# Refining a nanobody against a YlxR domain-containing protein

The surface this nanobody covers is formed by several helices, nearby loops and the C-terminal tail of a YlxR domain-containing protein from Bradymonadales. It mixes hydrophobic side chains with charged ones. All structures and binding outcomes here are computational estimates, and none has been measured.

Target sequence: MYVEGHGLIHDLRRKAPGRGVWVHSDPNCLTAAVERGGFHRSLKQRLELPTAEALIAQVHAGARRRLEEALQVAMRARATFLGQTFVKEAMRQDTVAALIIASDAGESTRMKFASNAQRKGITVIDLWTGAELGQWARGEAFVSVVGICAGPQAERFLQHWKRLEAHIATPKT

Starting nanobody: QVQLQESGGGLVQPGGSLRLSCAASGTGARLNAMGWYRQAPGKERELVASINTGGRTKYAESVEGRFTISRDNVKNTLYLQMNSLKPEDTAMYYCRDLIRLSWGQGTQVTVSS

Predicted starting complex, target first:
Amino acid sequence: MYVEGHGLIHDLRRKAPGRGVWVHSDPNCLTAAVERGGFHRSLKQRLELPTAEALIAQVHAGARRRLEEALQVAMRARATFLGQTFVKEAMRQDTVAALIIASDAGESTRMKFASNAQRKGITVIDLWTGAELGQWARGEAFVSVVGICAGPQAERFLQHWKRLEAHIATPKT
Amino acid sequence: QVQLQESGGGLVQPGGSLRLSCAASGTGARLNAMGWYRQAPGKERELVASINTGGRTKYAESVEGRFTISRDNVKNTLYLQMNSLKPEDTAMYYCRDLIRLSWGQGTQVTVSS
């Protein structure tokens, strides 16, 4: 009884309980076809107990949410610099302990800020779009860079970053 | 968005070697912790090697001693050196960013006499 489309998770987020991946994926024309699929096996299973892979994915997703929350807390505590002008000046004064570059920032912005951060040994994170960063900064439509000011909020953010890195998949053995 | 592109696959005889590359491009992307996965026909994808941002590597037992994962943070390129290849290494090989959870498109490795 199960599944839940879980059995064979449609990685485009289309789940079908059971099977199907089929025909599913010609990226262009068929993906549709499977959904719901389910299949398997199985599935039969037993009680929808998570696989090790699903559990790892849940732990990773939780670590990502905690990192995101830590950034938002830093923003609300006014421990961040928002936008290119302020972040550039803060980096020149060595007051930035972590740099966030929007995942969809323009190439020149990314190269300028990432290069500067590399020279200064500043950790760079680029997991979020400028729209997401802007939304969290309350009322901005797009924020291309954020600097976290050195201090307790940056320390907590970087601790969560280390935890996220510790929850990556590793080979068996 | 980070884009991952593998290259270097091909047909090779048992005992031979191949070096796979995975270039991260698109957004000036820096490599995060990275992994190489493979999927043989009819099997699930499996992670065979990983490397974290500090350079620490881990390997599946089936490839340890024969495969070496490495990274070049200046070129933002991930590598897999595969030596002493065996027919059971035949698979589609994918690189993956283990933090962003994004995949490359894959490159085929076929080990056949």

Numbering is sequential along each chain, not by an antibody scheme. Every change is made in the binder and judged against the baseline, the best design so far.

## 1. Thr27→Arg/Leu98→Tyr

The predicted effect of Thr27→Arg/Leu98→Tyr on affinity is strongly detrimental. In the baseline, CDR1's Thr27 meets target Arg110 through packing and a backbone hydrogen bond, while CDR3's Leu98 rests on target Ile168. The variant cannot be placed reliably. Repulsion between the arginines is plausible, but either change could be responsible.

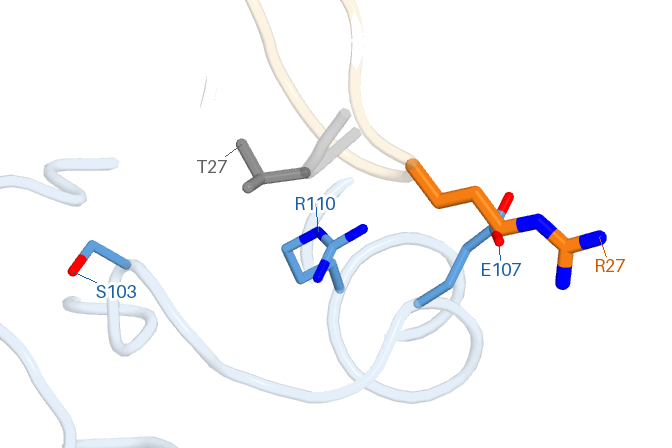
Thr27→Arg overlaid on the baseline pose near target Glu107 and Arg110, with the old side chain gray, the new one orange and target residues blue. Throughout, dashed lines are the polar contacts of just the one model drawn; the text counts only contacts that most of the models share.

## 2. Ala33→Tyr/Lys58→Arg

Under Ala33→Tyr/Lys58→Arg, predicted affinity moves sharply downward. Both original residues lie against the target's tail, Ala33 on Ile168 and CDR2's Lys58 on Thr170 and Pro171. Larger side chains may crowd this stretch, though no dependable pose confirms it.

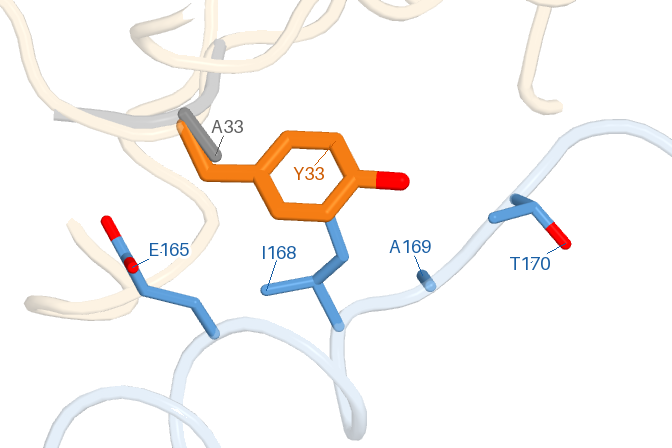
Ala33→Tyr overlaid on the baseline pose near target Glu165 and Ile168.

## 3. Gly28→Ser/Lys58→Ile

When Gly28→Ser/Lys58→Ile is applied, binding is expected to weaken greatly. Gly28 only grazes target Arg110 and Met111, but glycine permits backbone shapes that serine resists. Branched isoleucine may also fit the tail less well than flexible lysine. The variant's position is too uncertain to test either idea.

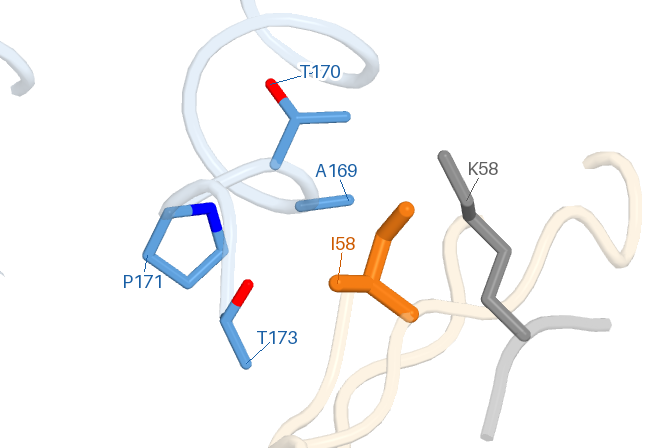
Lys58→Ile beside target Thr170 and Pro171.

## 4. Ser50→Thr/Ile99→Glu

Ser50→Thr/Ile99→Glu, placed in the baseline, shifts modelled binding very unfavorably. Ser50 touches target Pro171. Ile99 nestles among target Leu127, Trp161, Leu164, Glu165 and Ile168, with backbone hydrogen bonds to His60 and Arg64. No reliable pose emerges. Burying a carboxylate in this largely hydrophobic pocket is probably costly, although threonine may contribute.

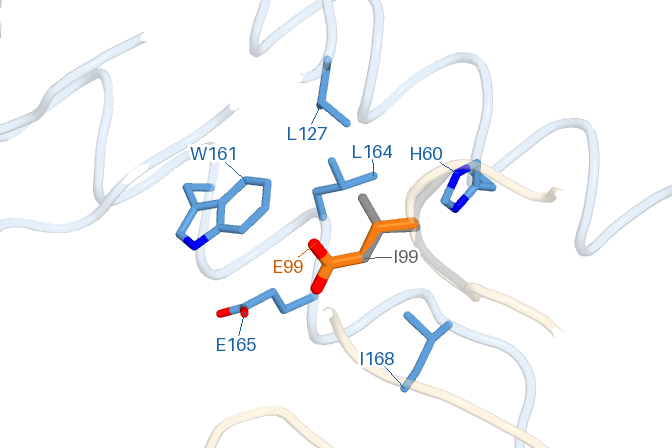
Ile99→Glu overlaid on the baseline pose among target Trp161, Leu164 and Glu165.

## 5. Leu101→Phe

The computed effect of Leu101→Phe on affinity is severely detrimental. Leucine leans on target His60, and phenylalanine also reaches Ala57. Binder Arg30 and Arg96 gain salt bridges to target Asp126 and Glu53, while binder Ser50 leaves target Pro171. These mostly added contacts do not explain the decline.

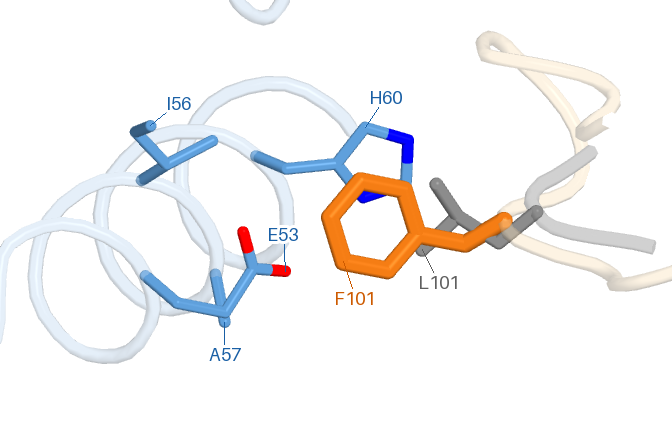
Leu101→Phe beside target Ala57 and His60.

## 6. Gly28→Gln/Ile99→Phe

Under Gly28→Gln/Ile99→Phe, expected affinity falls steeply, and the binder has no trustworthy placement. Phenylalanine keeps position 99 hydrophobic, but its ring may not fit the pocket around target Trp161. Glutamine could also disturb CDR1. The starting design remains the baseline.

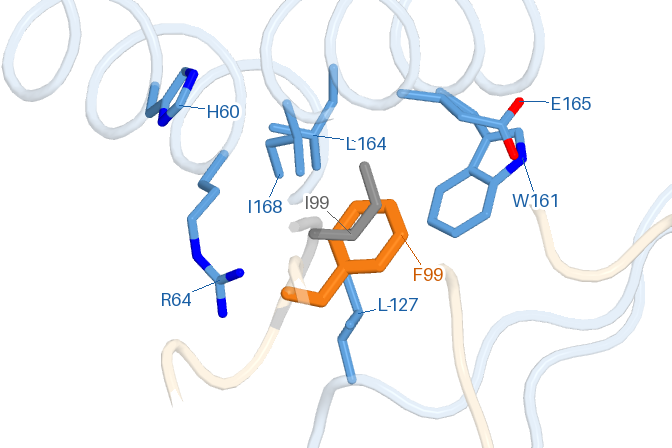
Ile99→Phe among target Leu127, Trp161 and Leu164.

## 7. Gly26→Met/Leu98→Phe

With Gly26→Met/Leu98→Phe applied, binding is predicted to strengthen. Met26 lies against target Arg110, where glycine has no lasting contact. Position 98 trades target Ile168 for Ile56, His60 and Ala169. The pose shifts, and binder Tyr37 and Ser50 gain hydrogen bonds to target Glu53 and the Ala169 backbone, respectively.

Both larger side chains plausibly bury more nonpolar surface, since even arginine offers a hydrocarbon stalk to lean on. Neither can be credited alone, and both enter the baseline.

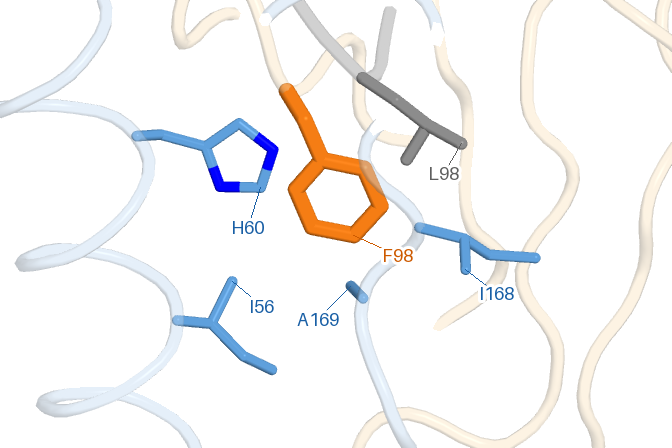
Leu98→Phe among target Ile56, His60, Ile168 and Ala169.

## 8. Phe98→Tyr/Leu101→Tyr

Introducing Phe98→Tyr/Leu101→Tyr shifts predicted binding far for the worse. Tyr98 keeps target His60 and Ala169 but loses Ile56. Leu101 now only brushes target Arg64, whereas Tyr101 contacts His60 and Arg64 and hydrogen-bonds to the Ala61 backbone. Stripping water from a hydroxyl may cost more than these contacts return. Neither change is kept.

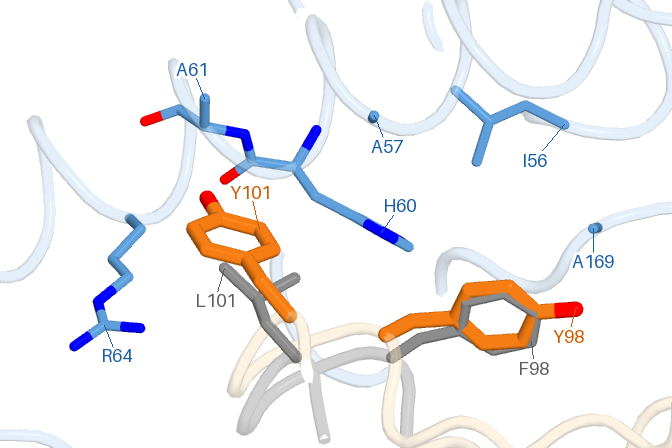
Phe98→Tyr/Leu101→Tyr near target His60, Ala61, Arg64 and Ala169.

## 9. Lys58→Ser

The expected effect of Lys58→Ser on affinity is heavily detrimental. In this baseline, lysine lies along target Ile168, Thr170 and Pro171 and hydrogen-bonds to Thr170. The variant yields no convincing pose. Serine is probably too short to replace those contacts, and this lone change ties the loss to position 58.

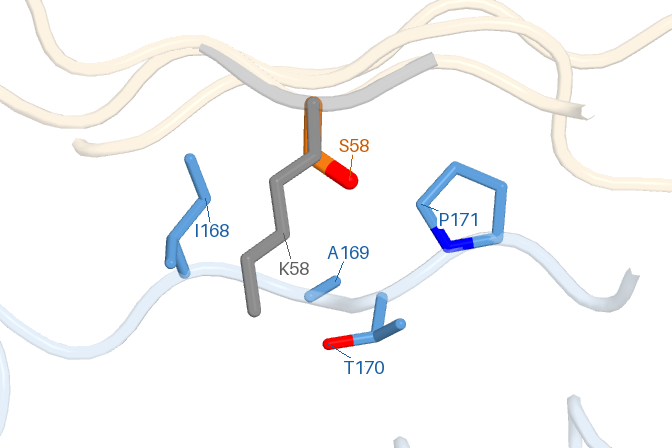
Lys58→Ser overlaid on the baseline pose beside target Ile168, Thr170 and Pro171.

## 10. Asn52→Phe

Under Asn52→Phe, computed affinity drops sharply. CDR2's Asn52 touches target Ala166 and hydrogen-bonds to its backbone. The phenyl ring cannot make that bond and meets target Glu165 instead. The binder shifts, gaining CDR1 contacts but separating its Tyr37 from target Glu53. The lost polar contacts may outweigh the gains.

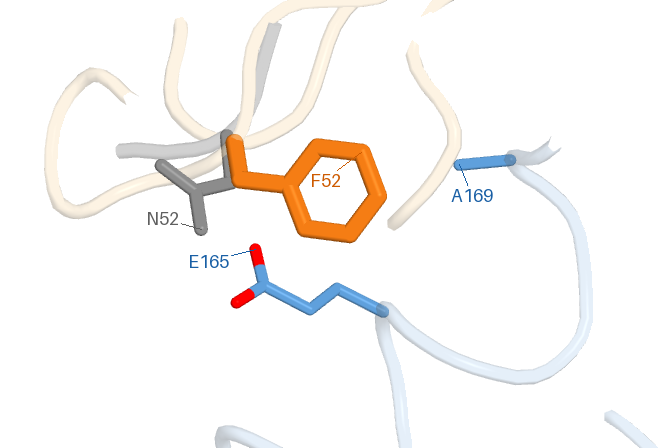
Asn52→Phe near target Glu165 and Ala169, with the old binder overlaid on the new pose.

## 11. Tyr59→Asp/Leu101→Trp

When Tyr59→Asp/Leu101→Trp is applied, modelled binding strengthens. Trp101 covers target Ile56, Ala57 and His60, replacing leucine's glancing contact with Arg64. Position 59 only skims the tail before and after. Binder Glu61 gains a backbone-to-backbone hydrogen bond with target Lys172, while binder Tyr37 loses target Glu53.

The broad indole may suit this helix face, but aspartate's share is unknown, and trials 5 and 8 suggest that an aromatic ring alone is not enough. Both changes are carried forward.

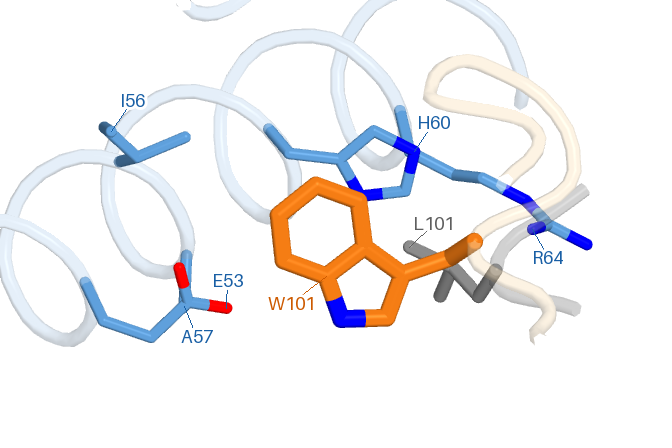
Leu101→Trp beside target Ile56, Ala57 and His60.

## 12. Gly28→Asn/Phe98→Leu

Gly28→Asn/Phe98→Leu, placed in the baseline, leaves predicted binding about where it was. Asn28 adds a hydrogen bond to target Ser115. Phe98 now rests on target Ile168 and Ala169, whereas leucine scarcely reaches His60 and Ala169. Binder Tyr37 regains target Glu53. New polar contacts may offset lost packing, and the baseline is unchanged.

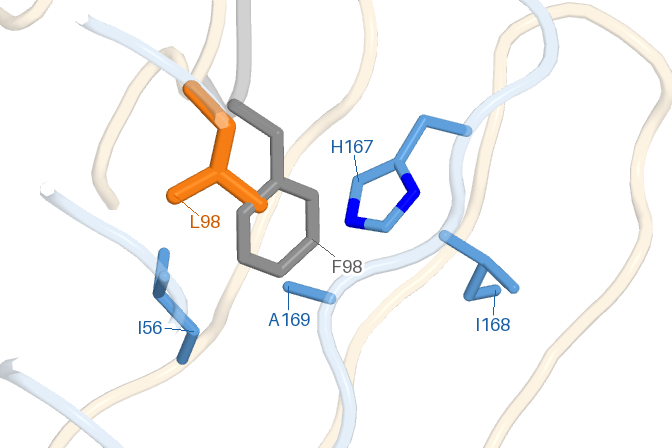
Phe98→Leu near target Ile168 and Ala169.

## 13. Ile51→Pro/Asp59→Glu

The modelled effect of Ile51→Pro/Asp59→Glu on affinity is strongly detrimental. The original CDR2 residues hardly touch the target's tail, yet the variant has no dependable pose. Proline restricts the backbone and removes its amide hydrogen, so it may distort CDR2, though glutamate cannot be ruled out.

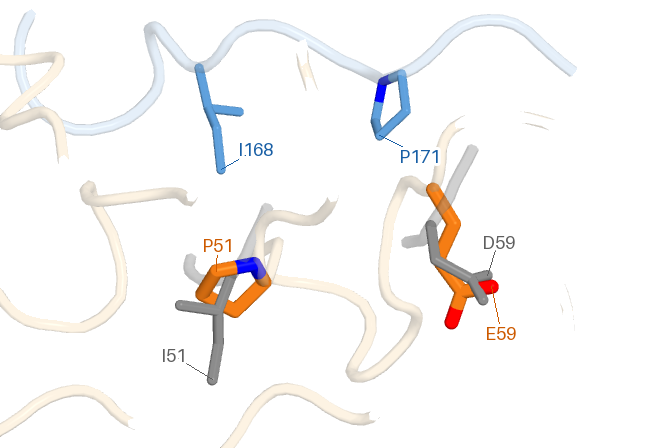
Ile51→Pro/Asp59→Glu overlaid on the baseline pose near target Ile168 and Pro171.

## 14. Ile51→Leu

Under Ile51→Leu, predicted affinity moves upward. Both isomers merely graze target Ile168, and binder Ala33 loses its packing there, so the contacts do not explain the gain. Moving the side-chain branch away from the backbone might help CDR2 settle. Leu51 joins the baseline.

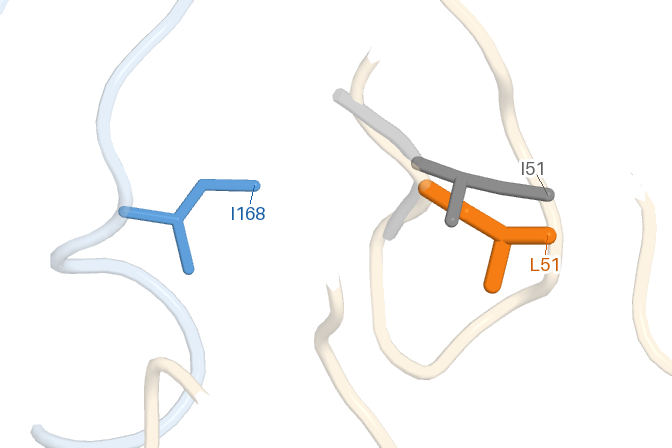
Ile51→Leu near target Ile168.

## 15. Ser50→Ile/Asp59→Ser

With Ser50→Ile/Asp59→Ser applied, binding is expected to weaken. Ile50 presses on target Ile168, Ala169 and Pro171, where serine touches the tail only lightly. Position 59 loses faint contacts with target Lys172 and Thr173, and binder Glu61 loses its backbone bond to Lys172. Added bulk may displace the tail, but the two effects cannot be separated.

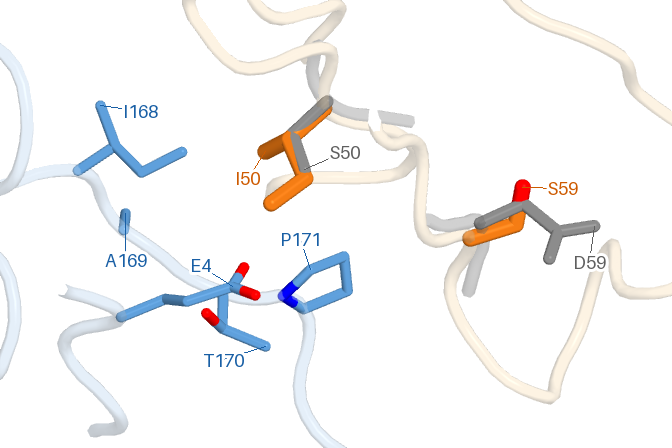
Ser50→Ile/Asp59→Ser near target Ile168, Ala169 and Pro171.

## 16. Ser50→Lys

Placing Ser50→Lys in the baseline shifts computed binding very unfavorably. Lysine replaces serine's light touch with hydrogen bonds to target Thr170 and the Pro171 backbone, plus packing against Thr173. However, binder Leu47 loses target Ala169 and Thr170, and binder Ala29 loses target Arg110. The long side chain seems to gain contacts at other residues' expense.

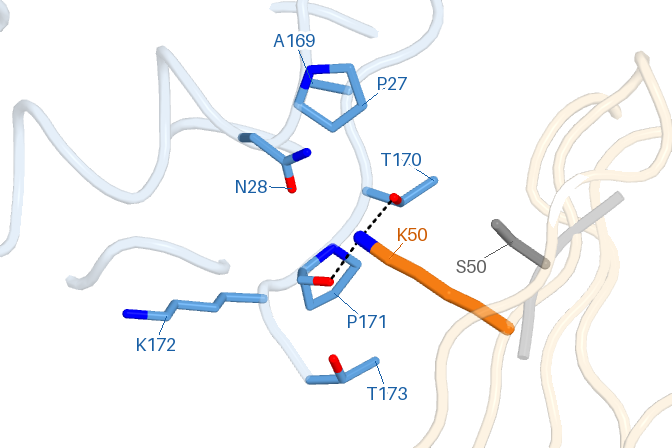
Ser50→Lys beside target Thr170, Pro171 and Thr173.

## 17. Ser50→Gly

The predicted effect of Ser50→Gly on affinity is severely detrimental. Like serine, glycine barely meets the tail, but binder Ala29 loses target Arg110 and binder Glu61 loses its bond to target Lys172. Since both larger and smaller replacements fare worse, serine may support the local shape without crowding it. Ser50 stays.

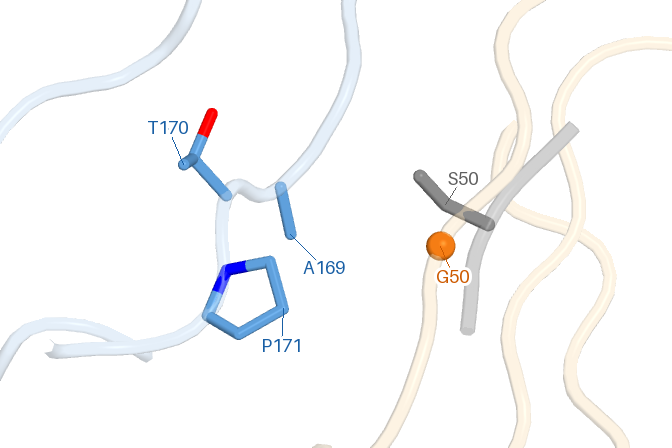
Ser50→Gly near target Ala169, Thr170 and Pro171.

## The resulting design

The best design carries Gly26→Met/Ile51→Leu/Tyr59→Asp/Leu98→Phe/Leu101→Trp. Its predicted binding is far better than the starting design's, and its interface is modelled with confidence.

Final nanobody: QVQLQESGGGLVQPGGSLRLSCAASMTGARLNAMGWYRQAPGKERELVASLNTGGRTKDAESVEGRFTISRDNVKNTLYLQMNSLKPEDTAMYYCRDFIRWSWGQGTQVTVSS

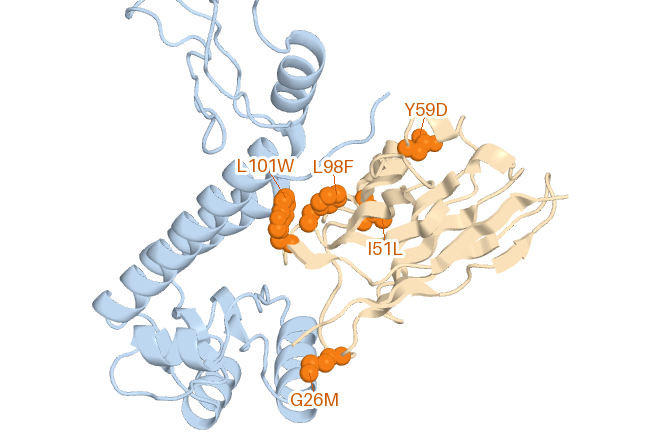
The whole final complex, with the target pale blue, the binder pale orange and side chains that differ from the start as orange spheres.

## What this target wants from a binder

The predictions favor a hydrophobic CDR3 with specific shapes: Ile99 against target Trp161, Leu164 and Glu165, Phe98 on Ile168 and Ala169, and Trp101 across Ile56, Ala57 and His60. Leucine at 98 is tolerated alongside binder Asn28. Around this core, binder Arg96 and Arg100 form salt bridges with target Glu53 and Asp126, although neither is varied.

In CDR1, the favored design sets nonpolar Met26 and Ala29 against target Arg110. The target's tail is held by binder Leu47, the long Lys58 and the backbone of Glu61. Nearby, the predictions prefer small, polar Ser50, leucine at 51 and asparagine over phenylalanine at 52.

They argue against shortening Lys58 to serine or replacing Ser50. Less certainly, because these come in paired changes, they disfavor charge or a ring at 99, tyrosine at 98 and proline at 51. Extra contacts alone are a poor guide, so weigh each against what the rest of the interface loses.